The target is a bacterial VapC family toxin, the toxic partner of a type II toxin-antitoxin system. Its binding site is a largely helical, hydrophobic surface with several charged residues.

Target sequence: MNLLLDTHTLLWFLADSTKLTTAAKSVIEDPANKRWLSPISLLEIAIKIRIDKLRVAEPFDALFPSSLLMNKIELIPILPRHIAPLTALPMYHRDPFDRLIAATAQADDFVLVSADSAFDRYGLARIW

The starting binder, an 88-residue minibinder: LKKYLLEILDLFGDDDVDDEAKKQAEALIDSFLEKVKNASDQDFQIYLVSAFADILTVFLKKNDDSAFTEEEVVKIVEIFIAIEEERQ

Predicted complex (target, then binder):
């Protein structure tokens, strides 16, 4: 499967957090699956760290890209097709970062790994 | 590359962009351009994301909440796409 991690799932996976379900951890760790992250999720993290809305154990430039390489998490080559669906998406999320994740998963048929059940309302495949 | 990063400044209106903030943002762009001269593709993307975050937060400090409109996020993504296309 091609898995798309949302921002919280990535952070919980890297921290080995108990907020990550056994099912989510299992599919992320399965070598038969491919793990993907949007560069926009990295941007969200970088901004939130700078404005003190997110606390991480290491500076952004120390945590990335090494943590992604170590866990075989690939960055999506973001393309116009990943933003094109936004005009037609229902407003189930107010945060445009989350709506962009949904558009990306819809465009490329990713299986989303996310605790946010609002993604189900778009008809996306989601594991949690 | 520099011309696309300067487009980030266009996300903010004239009322929100003073000359000192613009100079600070241009200095951040110049620092990024130096940093990436020999960067790998993966390091480049991290430095690019970091530079976007640095530049955006110069102008967001007064609003205090990374609450971007969808139009702003789409523009950020479009700039990111253009940079990756030029890099090919």
């Amino acid at each position: 499967m091609n898995l798309l991690l949302d921002t919280h799932t990535l952070l919980w996976f890297l921290a080995d957090s108990t907020k990550l379900t056994t099912a989510a951890k299992s599919v992320i760790e399965d070598p038969a699956n491919k793990r993907w992250l949007s560069p926009i999720s990295l941007l969200e993290i970088a901004i939130k760290i700078r404005i003190d809305k997110l606390r991480v154990a290491e500076p952004f430039d120390a945590l990335f890209p090494s943590s992604l390489l170590m866990n075989k998490i690939e960055l999506i080559p973001i393309l116009p097709r990943h933003i094109a669906p936004l005009t037609a998406l229902p407003m189930y999320h107010r945060d445009p970062f989350d709506r962009l994740i949904a558009a990306t998963a819809q465009a490329d048929d990713f299986v989303l790994v996310s605790a946010d059940s609002a993604f189900d309302r778009y008809g996306l495949a989601r594991i949690w | 590359l520099k011309k696309y990063l300067l487009e980030i400044l266009d996300l903010f209106g004239d009322d929100d962009v003073d000359d000192e903030a613009k100079k600070q943002a241009e200095a951040l762009i110049d620092s990024f351009l130096e940093k990436v001269k020999n960067a790998s593709d993966q390091d480049f993307q991290i430095y690019l994301v970091s530079a976007f975050a640095d530049i955006l937060t110069v102008f967001l400090k007064k609003n205090d909440d990374s609450a971007f409109t969808e139009e702003e996020v789409v523009k950020i993504v479009e700039i990111f796409i253009a940079i990756e296309e030029e890099r090919q």

The binder's helix 3 lies along the target's Leu43, Ile47, Arg50 and Phe60, while its helix 4 covers the target's Ile78, Ile83, Pro96 and Phe97. Every structure and binding effect here is a computer prediction, not a measurement. Each trial edits the binder and is compared with the working design, the best so far.

## Trial 1

Under p.Gln42Tyr/p.Ala53Glu/p.Leu56Val/p.Val77Leu, predicted affinity falls sharply. No reliable pose emerges, so there are no new contacts to read. In the working design, binder Ala53 sits against the target's Ala46, Ile47 and Arg50, and binder Val77 against the target's Ile40, Ile78 and Ile83. Enlarging either could crowd the interface, but no single edit can be blamed.

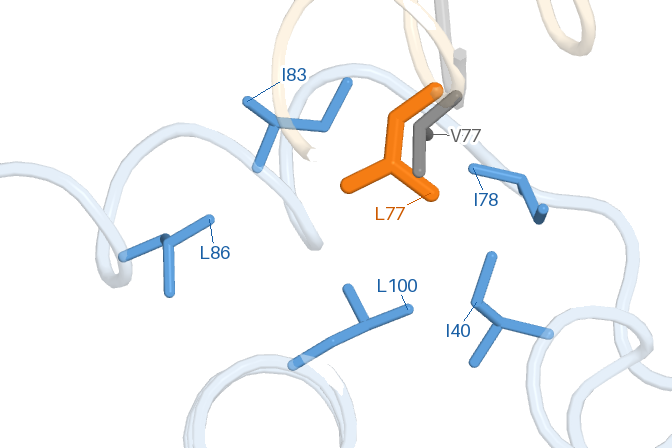
The p.Val77Leu edit, old side chain gray and new orange, with target Ile40, Ile78 and Ile83 in blue. Dashes in these pictures mark polar contacts in a single prediction; the description keeps to bonds found in a majority of the models.

## Trial 2

If you make p.Ile46Val/p.Asp54Arg/p.Ile76Val/p.Phe80Thr, predicted binding goes far down. The model cannot place this binder with confidence. Binder Asp54 forms a salt bridge with target Arg50, and an arginine would put like charges together. Shrinking binder Ile46 and Phe80 may also weaken packing on target Phe60 and Pro39, respectively.

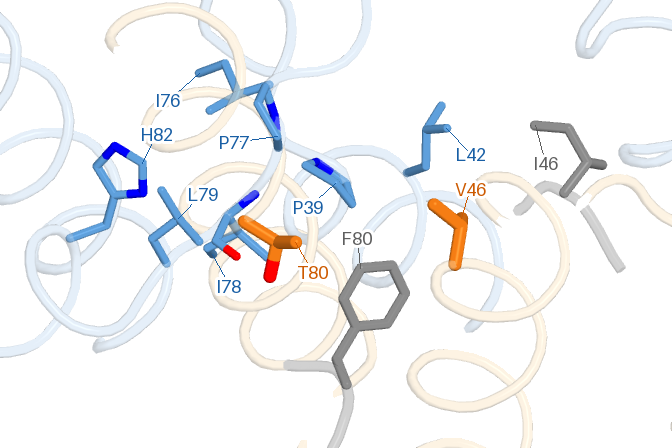
The p.Ile46Val/p.Phe80Thr edits, laid onto the earlier design's pose, near target Pro39, Leu42 and Ile78.

## Trial 3

The set p.Val49Tyr/p.Ser50Phe/p.Leu56Met/p.Ile76Thr is predicted to be unfavorable. Binder Tyr49 reaches target Pro39 and keeps Leu42, but loses Leu43 and Phe60. Binder Phe50 rests on target Phe60, giving up both hydrogen bonds to target Arg50. Binder Met56 gains packing on target Leu43 and Ile47, yet the two new rings may be too bulky for this face of helix 3.

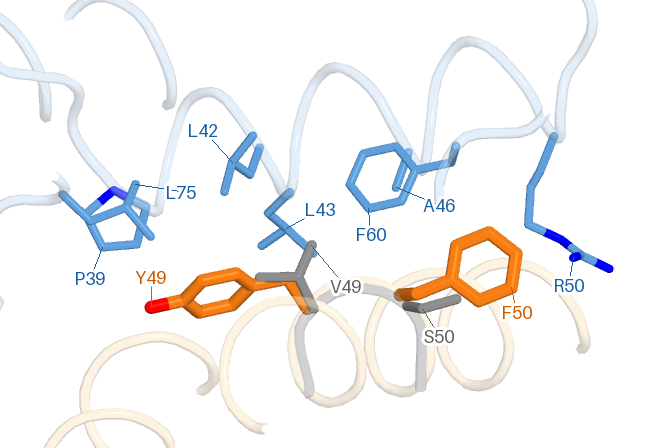
The p.Val49Tyr/p.Ser50Phe edits beside target Pro39, Leu42, Arg50 and Phe60.

## Trial 4

For p.Asp43Glu/p.Ala53Glu/p.Ile81Arg, the prediction flags a large loss of affinity. Binder Glu53 loses target Ile47, while binder Arg81 keeps the old contacts and adds target Ile83. Target Arg50 loses its backbone hydrogen bond from binder Ser50 and its salt bridge with binder Asp54. A plausible reading is that a long, charged side chain at 53 disturbs this polar network.

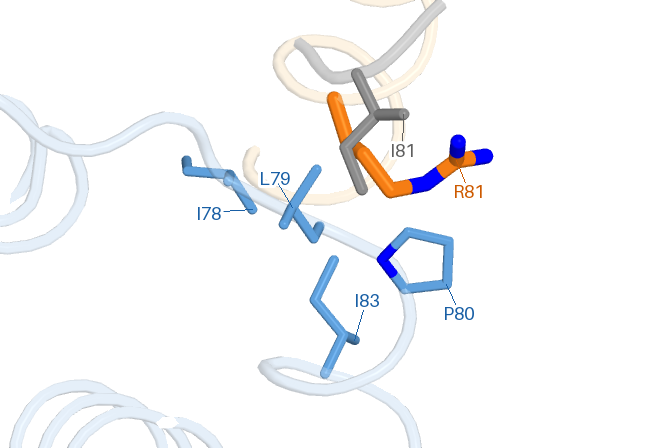
The p.Ile81Arg edit with target Ile78, Leu79, Pro80 and Ile83.

## Trial 5

Under p.Ala53Ile alone, modelled affinity moves steeply downward. No dependable complex is obtained. Isoleucine is hydrophobic, like alanine, so size and branching are the likely problem: the space between target Ala46, Ile47 and Arg50 appears to hold little more than a methyl group.

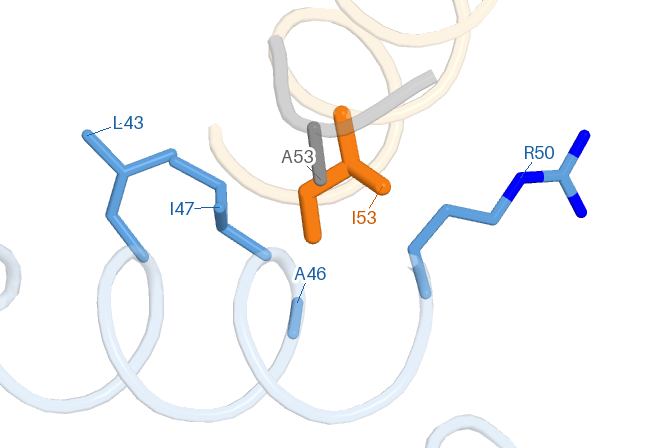
The p.Ala53Ile edit among target Leu43, Ala46, Ile47 and Arg50.

## Trial 6

If you make p.Ser50Ala/p.Val74Ile/p.Ile76Pro/p.Glu78Leu, expected binding drops a long way. Binder Ala50 keeps the backbone hydrogen bond to target Arg50 and touches Phe60, but has no hydroxyl for the second bond. Binder Ile74 gains packing on target Leu86 and Leu100, and binder Leu78 on target Ile83. Proline at 76, however, cannot donate a backbone hydrogen bond and may distort helix 4. Extra contacts do not guarantee a better design.

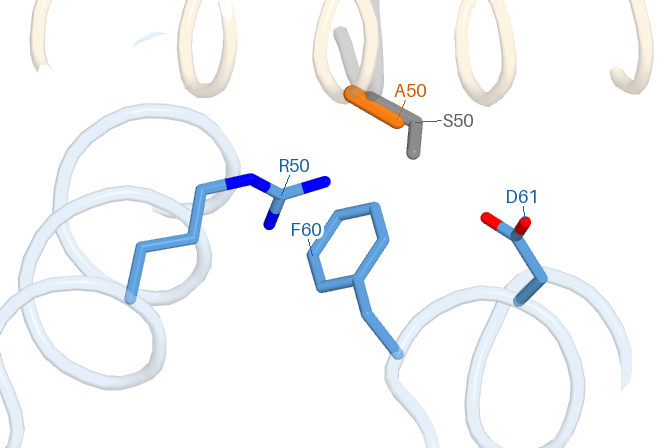
The p.Ser50Ala edit near target Arg50, Phe60 and Asp61.

## Trial 7

The edit p.Leu1Met is computed to be favorable. Neither residue at the binder's N-terminus makes a lasting contact with the target, so the interface does not explain the gain. Met1 enters the working design.

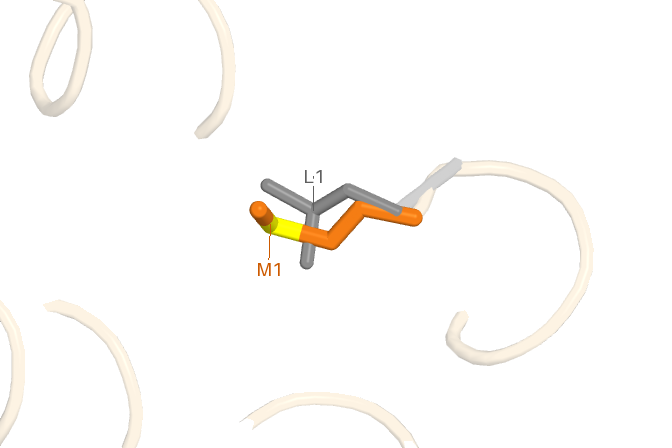
The p.Leu1Met edit, with no target residue close enough to be drawn.

## Trial 8

With p.Ile81Val, the predicted affinity reads lower. Binder Val81 touches the same target residues as isoleucine: Ile78, Leu79 and Pro80. Nearby, though, binder Val77 and Phe80 lose target Ile78, and binder Glu78 loses target Ile83. In this design, removing one carbon seems to loosen the seating of helix 4.

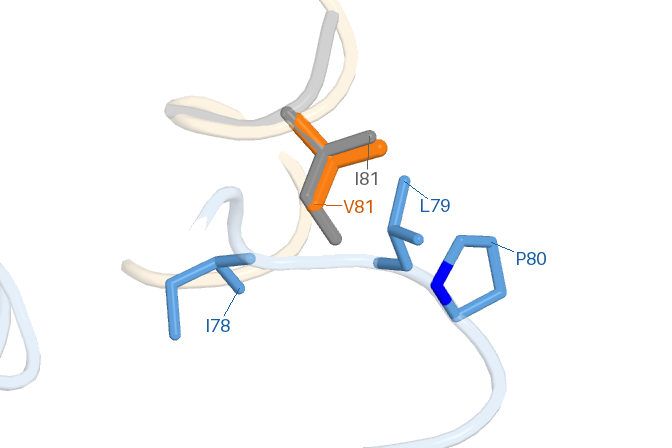
The p.Ile81Val edit against target Ile78, Leu79 and Pro80.

## Trial 9

Under p.Ile46Phe/p.Asp54Arg/p.Phe68Tyr/p.Glu70Phe, computed affinity declines greatly. The binder's placement is too uncertain to give contacts. The edits remove the acidic partners of both target Arg50 and Arg99. They also enlarge binder residue 46, which meets target Phe60, Phe64 and Pro65, and add a hydroxyl to binder residue 68, beside target Ile47 and Phe97. Any of these could contribute.

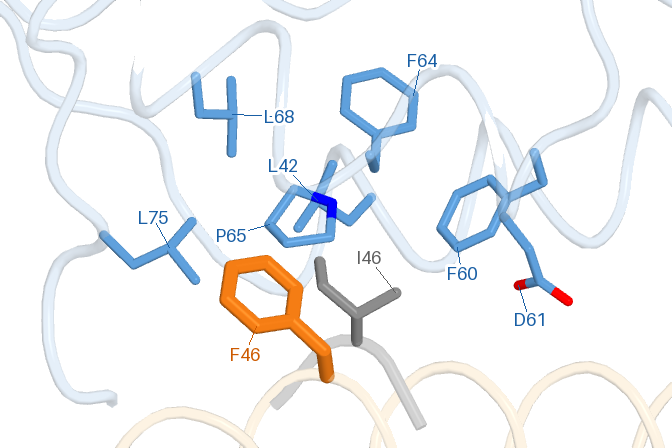
The p.Ile46Phe edit near target Phe60, Phe64 and Pro65.

## Trial 10

If you make p.Leu60Met/p.Phe68Leu/p.Val77Ala, predicted binding stays about where it was. Binder Met60 packs against target Ile47, which leucine only grazed. Binder Leu68 loses that residue but keeps target Phe97, and binder Ala77 retains only target Ile83. Gains and losses may cancel, or each may be small. The edits are not kept.

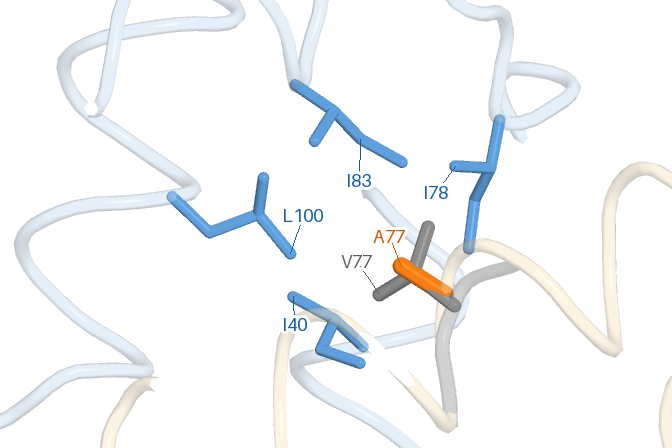
The p.Val77Ala edit facing target Ile40, Ile78 and Ile83.

## Trial 11

The combination p.Ala25Thr/p.Val49Ile/p.Leu60Met/p.Ser66Asp is modelled as favorable. Binder Ile49 keeps target Leu42, Leu43 and Phe60 and adds Pro39, extending the packing without the losses seen with tyrosine. Binder Met60 spans target Ile47 and Ile51. Binder Asp66, replacing a serine with no stable contact, touches target Ile51 and forms a salt bridge with Lys53. Binder Asn63 also gains a backbone hydrogen bond with target Ile51, while binder Thr25 stays out of contact.

The binder's loop appears to have become a broader binding surface, although the credit cannot be divided. All four edits carry forward.

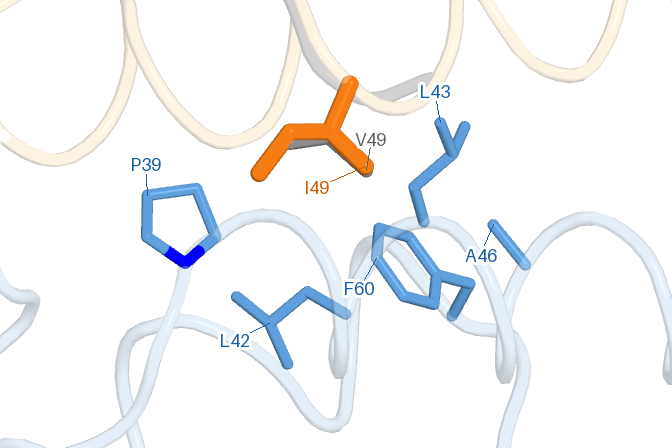
The p.Val49Ile edit with target Pro39, Leu42, Leu43 and Phe60.

## Trial 12

For p.Leu56Ala, the prediction signals weaker binding. Binder Leu56 packs against target Leu43 in the working design, and alanine makes no lasting contact. Neighboring binder Thr57 also loses target Ile47. This position probably needs enough hydrophobic length to reach the target.

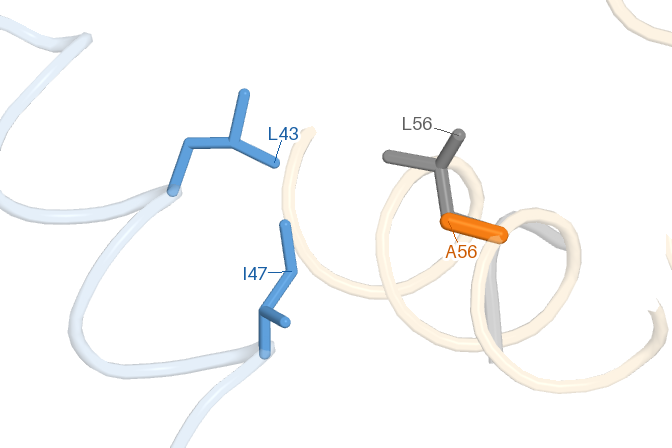
The p.Leu56Ala edit opposite target Leu43 and Ile47.

## Trial 13

Under p.Phe52Met, predicted affinity hardly moves. Both side chains only brush target Leu43, which suggests that this peripheral position does not need an aromatic ring. The working design keeps Phe52.

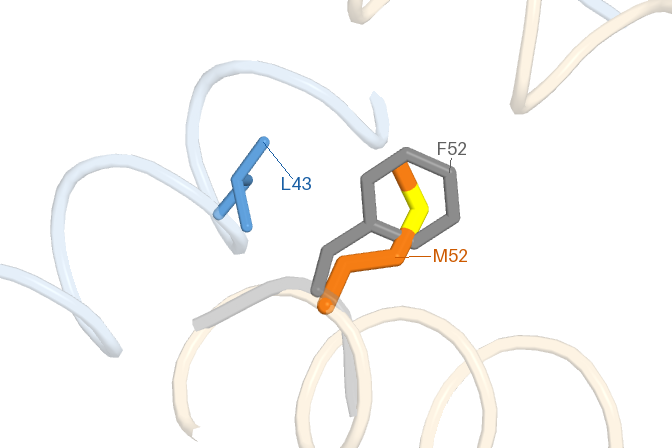
The p.Phe52Met edit beside target Leu43.

## Trial 14

If you make p.Asp54Tyr/p.Lys62Glu/p.Phe68Met/p.Val73Ile, modelled binding goes down heavily. Binder Tyr54 lies against target Arg50 but cannot form the salt bridge. Binder Glu62 loses lysine's salt bridge with target Asp52, as expected of two acids. Binder Met68 loses target Phe97 and only skims Ile47, while binder Ile73 preserves valine's contacts. Lost charge pairing and thinner packing are both plausible causes.

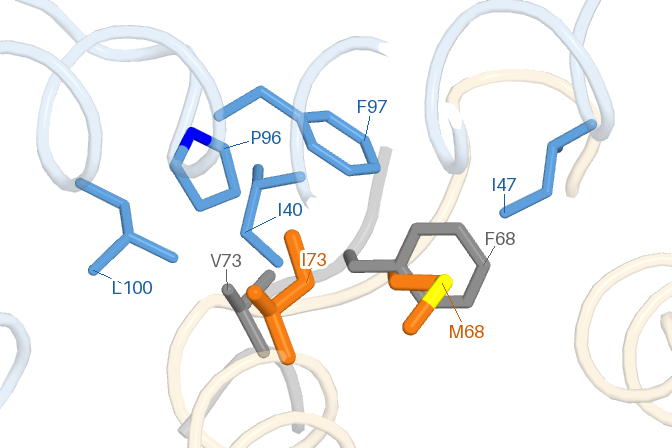
The p.Val73Ile/p.Phe68Met edits near target Ile47, Pro96 and Phe97.

## Trial 15

On the present working design, p.Ala53Ile is predicted to be strongly unfavorable. This time there is a pose to inspect, and binder Ile53 touches target Ala46, Ile47 and Arg50 just as alanine does. The losses lie nearby: binder Ser50 gives up its backbone hydrogen bond to target Arg50 and its hydrogen bond to Asp61, and binder Ile49 leaves target Pro39. The larger side chain seems to wedge helix 3 out of position.

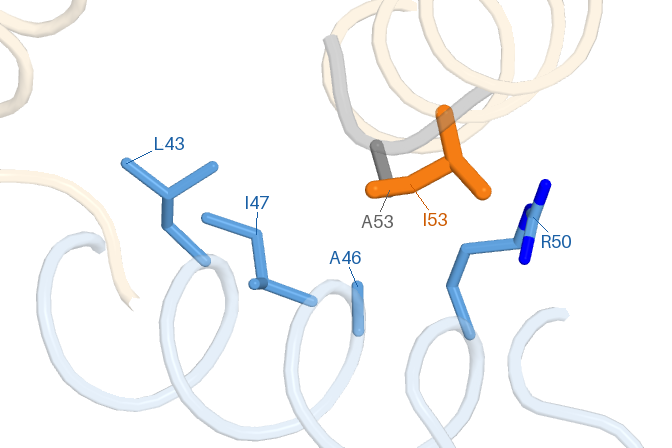
The p.Ala53Ile edit set against target Ala46, Ile47 and Arg50.

## Trial 16

With p.Glu78Ala, the computed affinity reads essentially flat. Binder Glu78 has only a glancing contact with target Ile83, and alanine has none. The acid apparently contributes little at this edge, and the edit is not adopted.

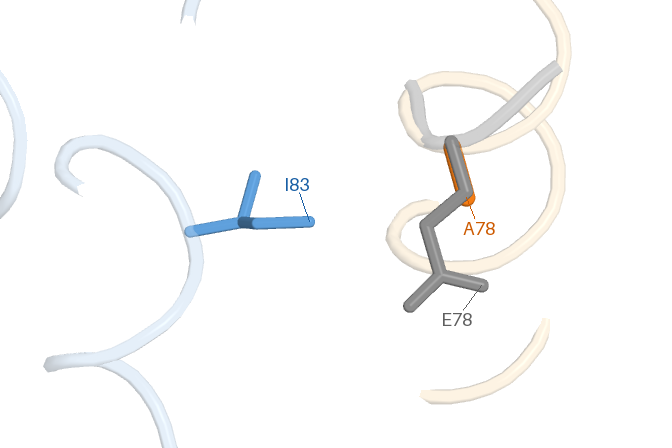
The p.Glu78Ala edit near target Ile83.

## Trial 17

Under p.Thr25Val/p.Phe52Met/p.Val77Ala, predicted affinity moves upward. Binder residue 25 remains out of contact, and Met52 still only brushes target Leu43. Binder Ala77 trades valine's packing on target Ile78 and Ile83 for light contact, while binder Glu78 and Ile81 gain packing on target Ile83.

A smaller residue at 77 may let helix 4 settle differently. That is tentative: p.Phe52Met alone was neutral, but so was the set containing p.Val77Ala in trial 10. All three edits join the working design.

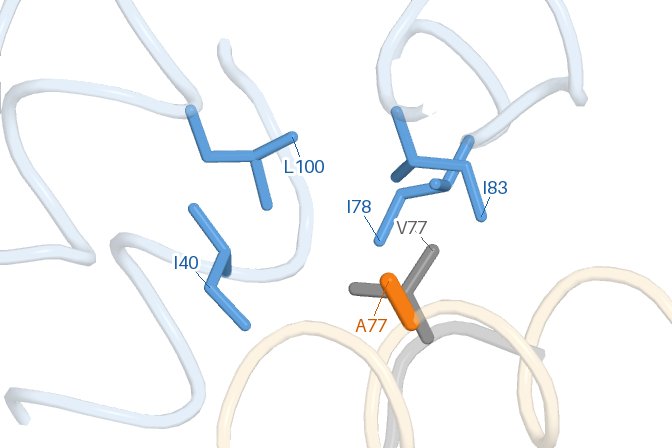
The p.Val77Ala edit with target Ile78, Ile83 and Leu100.

## Trial 18

If you make p.Ile81Val now, expected binding stays roughly put. Binder Val81 keeps target Ile78, Leu79 and Pro80 but loses Ile83, against which binder Ala77 now packs. That compensation may explain why the edit costs less than in trial 8. The working design retains Ile81.

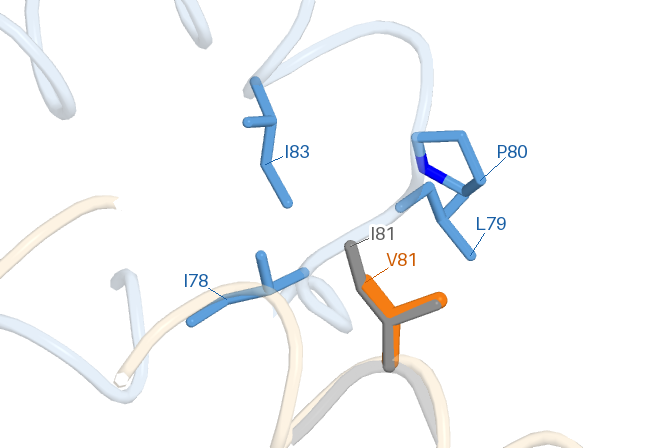
The p.Ile81Val edit beside target Ile78, Leu79, Pro80 and Ile83.

## The resulting design

The best design comes from trial 17: MKKYLLEILDLFGDDDVDDEAKKQVEALIDSFLEKVKNASDQDFQIYLISAMADILTVFMKKNDDDAFTEEEVVKIAEIFIAIEEERQ

Relative to the start, it carries p.Leu1Met/p.Ala25Val/p.Val49Ile/p.Phe52Met/p.Leu60Met/p.Ser66Asp/p.Val77Ala. It is predicted to bind far better, and its interface is modelled with confidence.

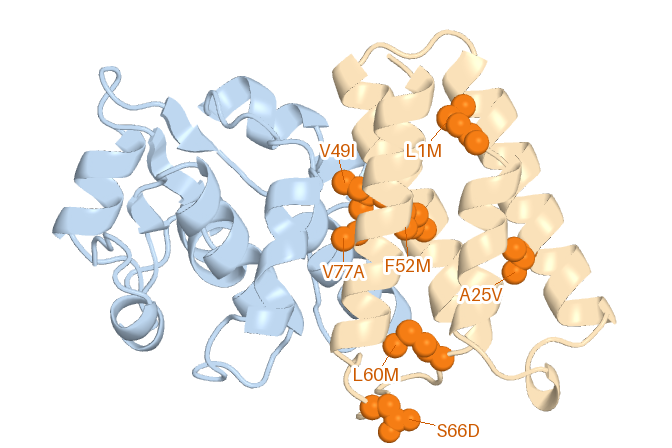
The whole final complex, target pale blue and binder pale orange, with side chains that differ from the start as orange spheres.

## What this target wants

The predictions favor a close fit along binder helix 3. The clearest preference is for alanine at binder position 53, facing target Ala46, Ile47 and Arg50. Around it, they favor medium-sized hydrophobic residues: binder Leu56 on target Leu43 and, on less direct evidence, binder Ile46 and Ile49 on the patch around target Phe60.

The favored designs also give the target's charges polar partners, though these were only edited in combinations. Binder Ser50 and Asp54 engage target Arg50, and binder Glu70 pairs with target Arg99. In the binder's loop, Met60 covers target Ile47 and Ile51, and an acid meets target Lys53, a role that Asp65 rather than Asp66 plays in the final model.

Further along, the preferred design keeps binder Phe68 and Val73 on target Phe97, and binder Phe80 and Ile81 on target Ile78. Alanine is accepted at binder position 77, isoleucine is the safer choice at 81, and 52 and 78 tolerate the single edits tried.

Above all, the predictions argue against enlarging binder residue 53 or trimming 56 to alanine. Less directly, they discourage aromatic rings at 49 and 50, proline within helix 4, and removing the acids that face the target's arginines.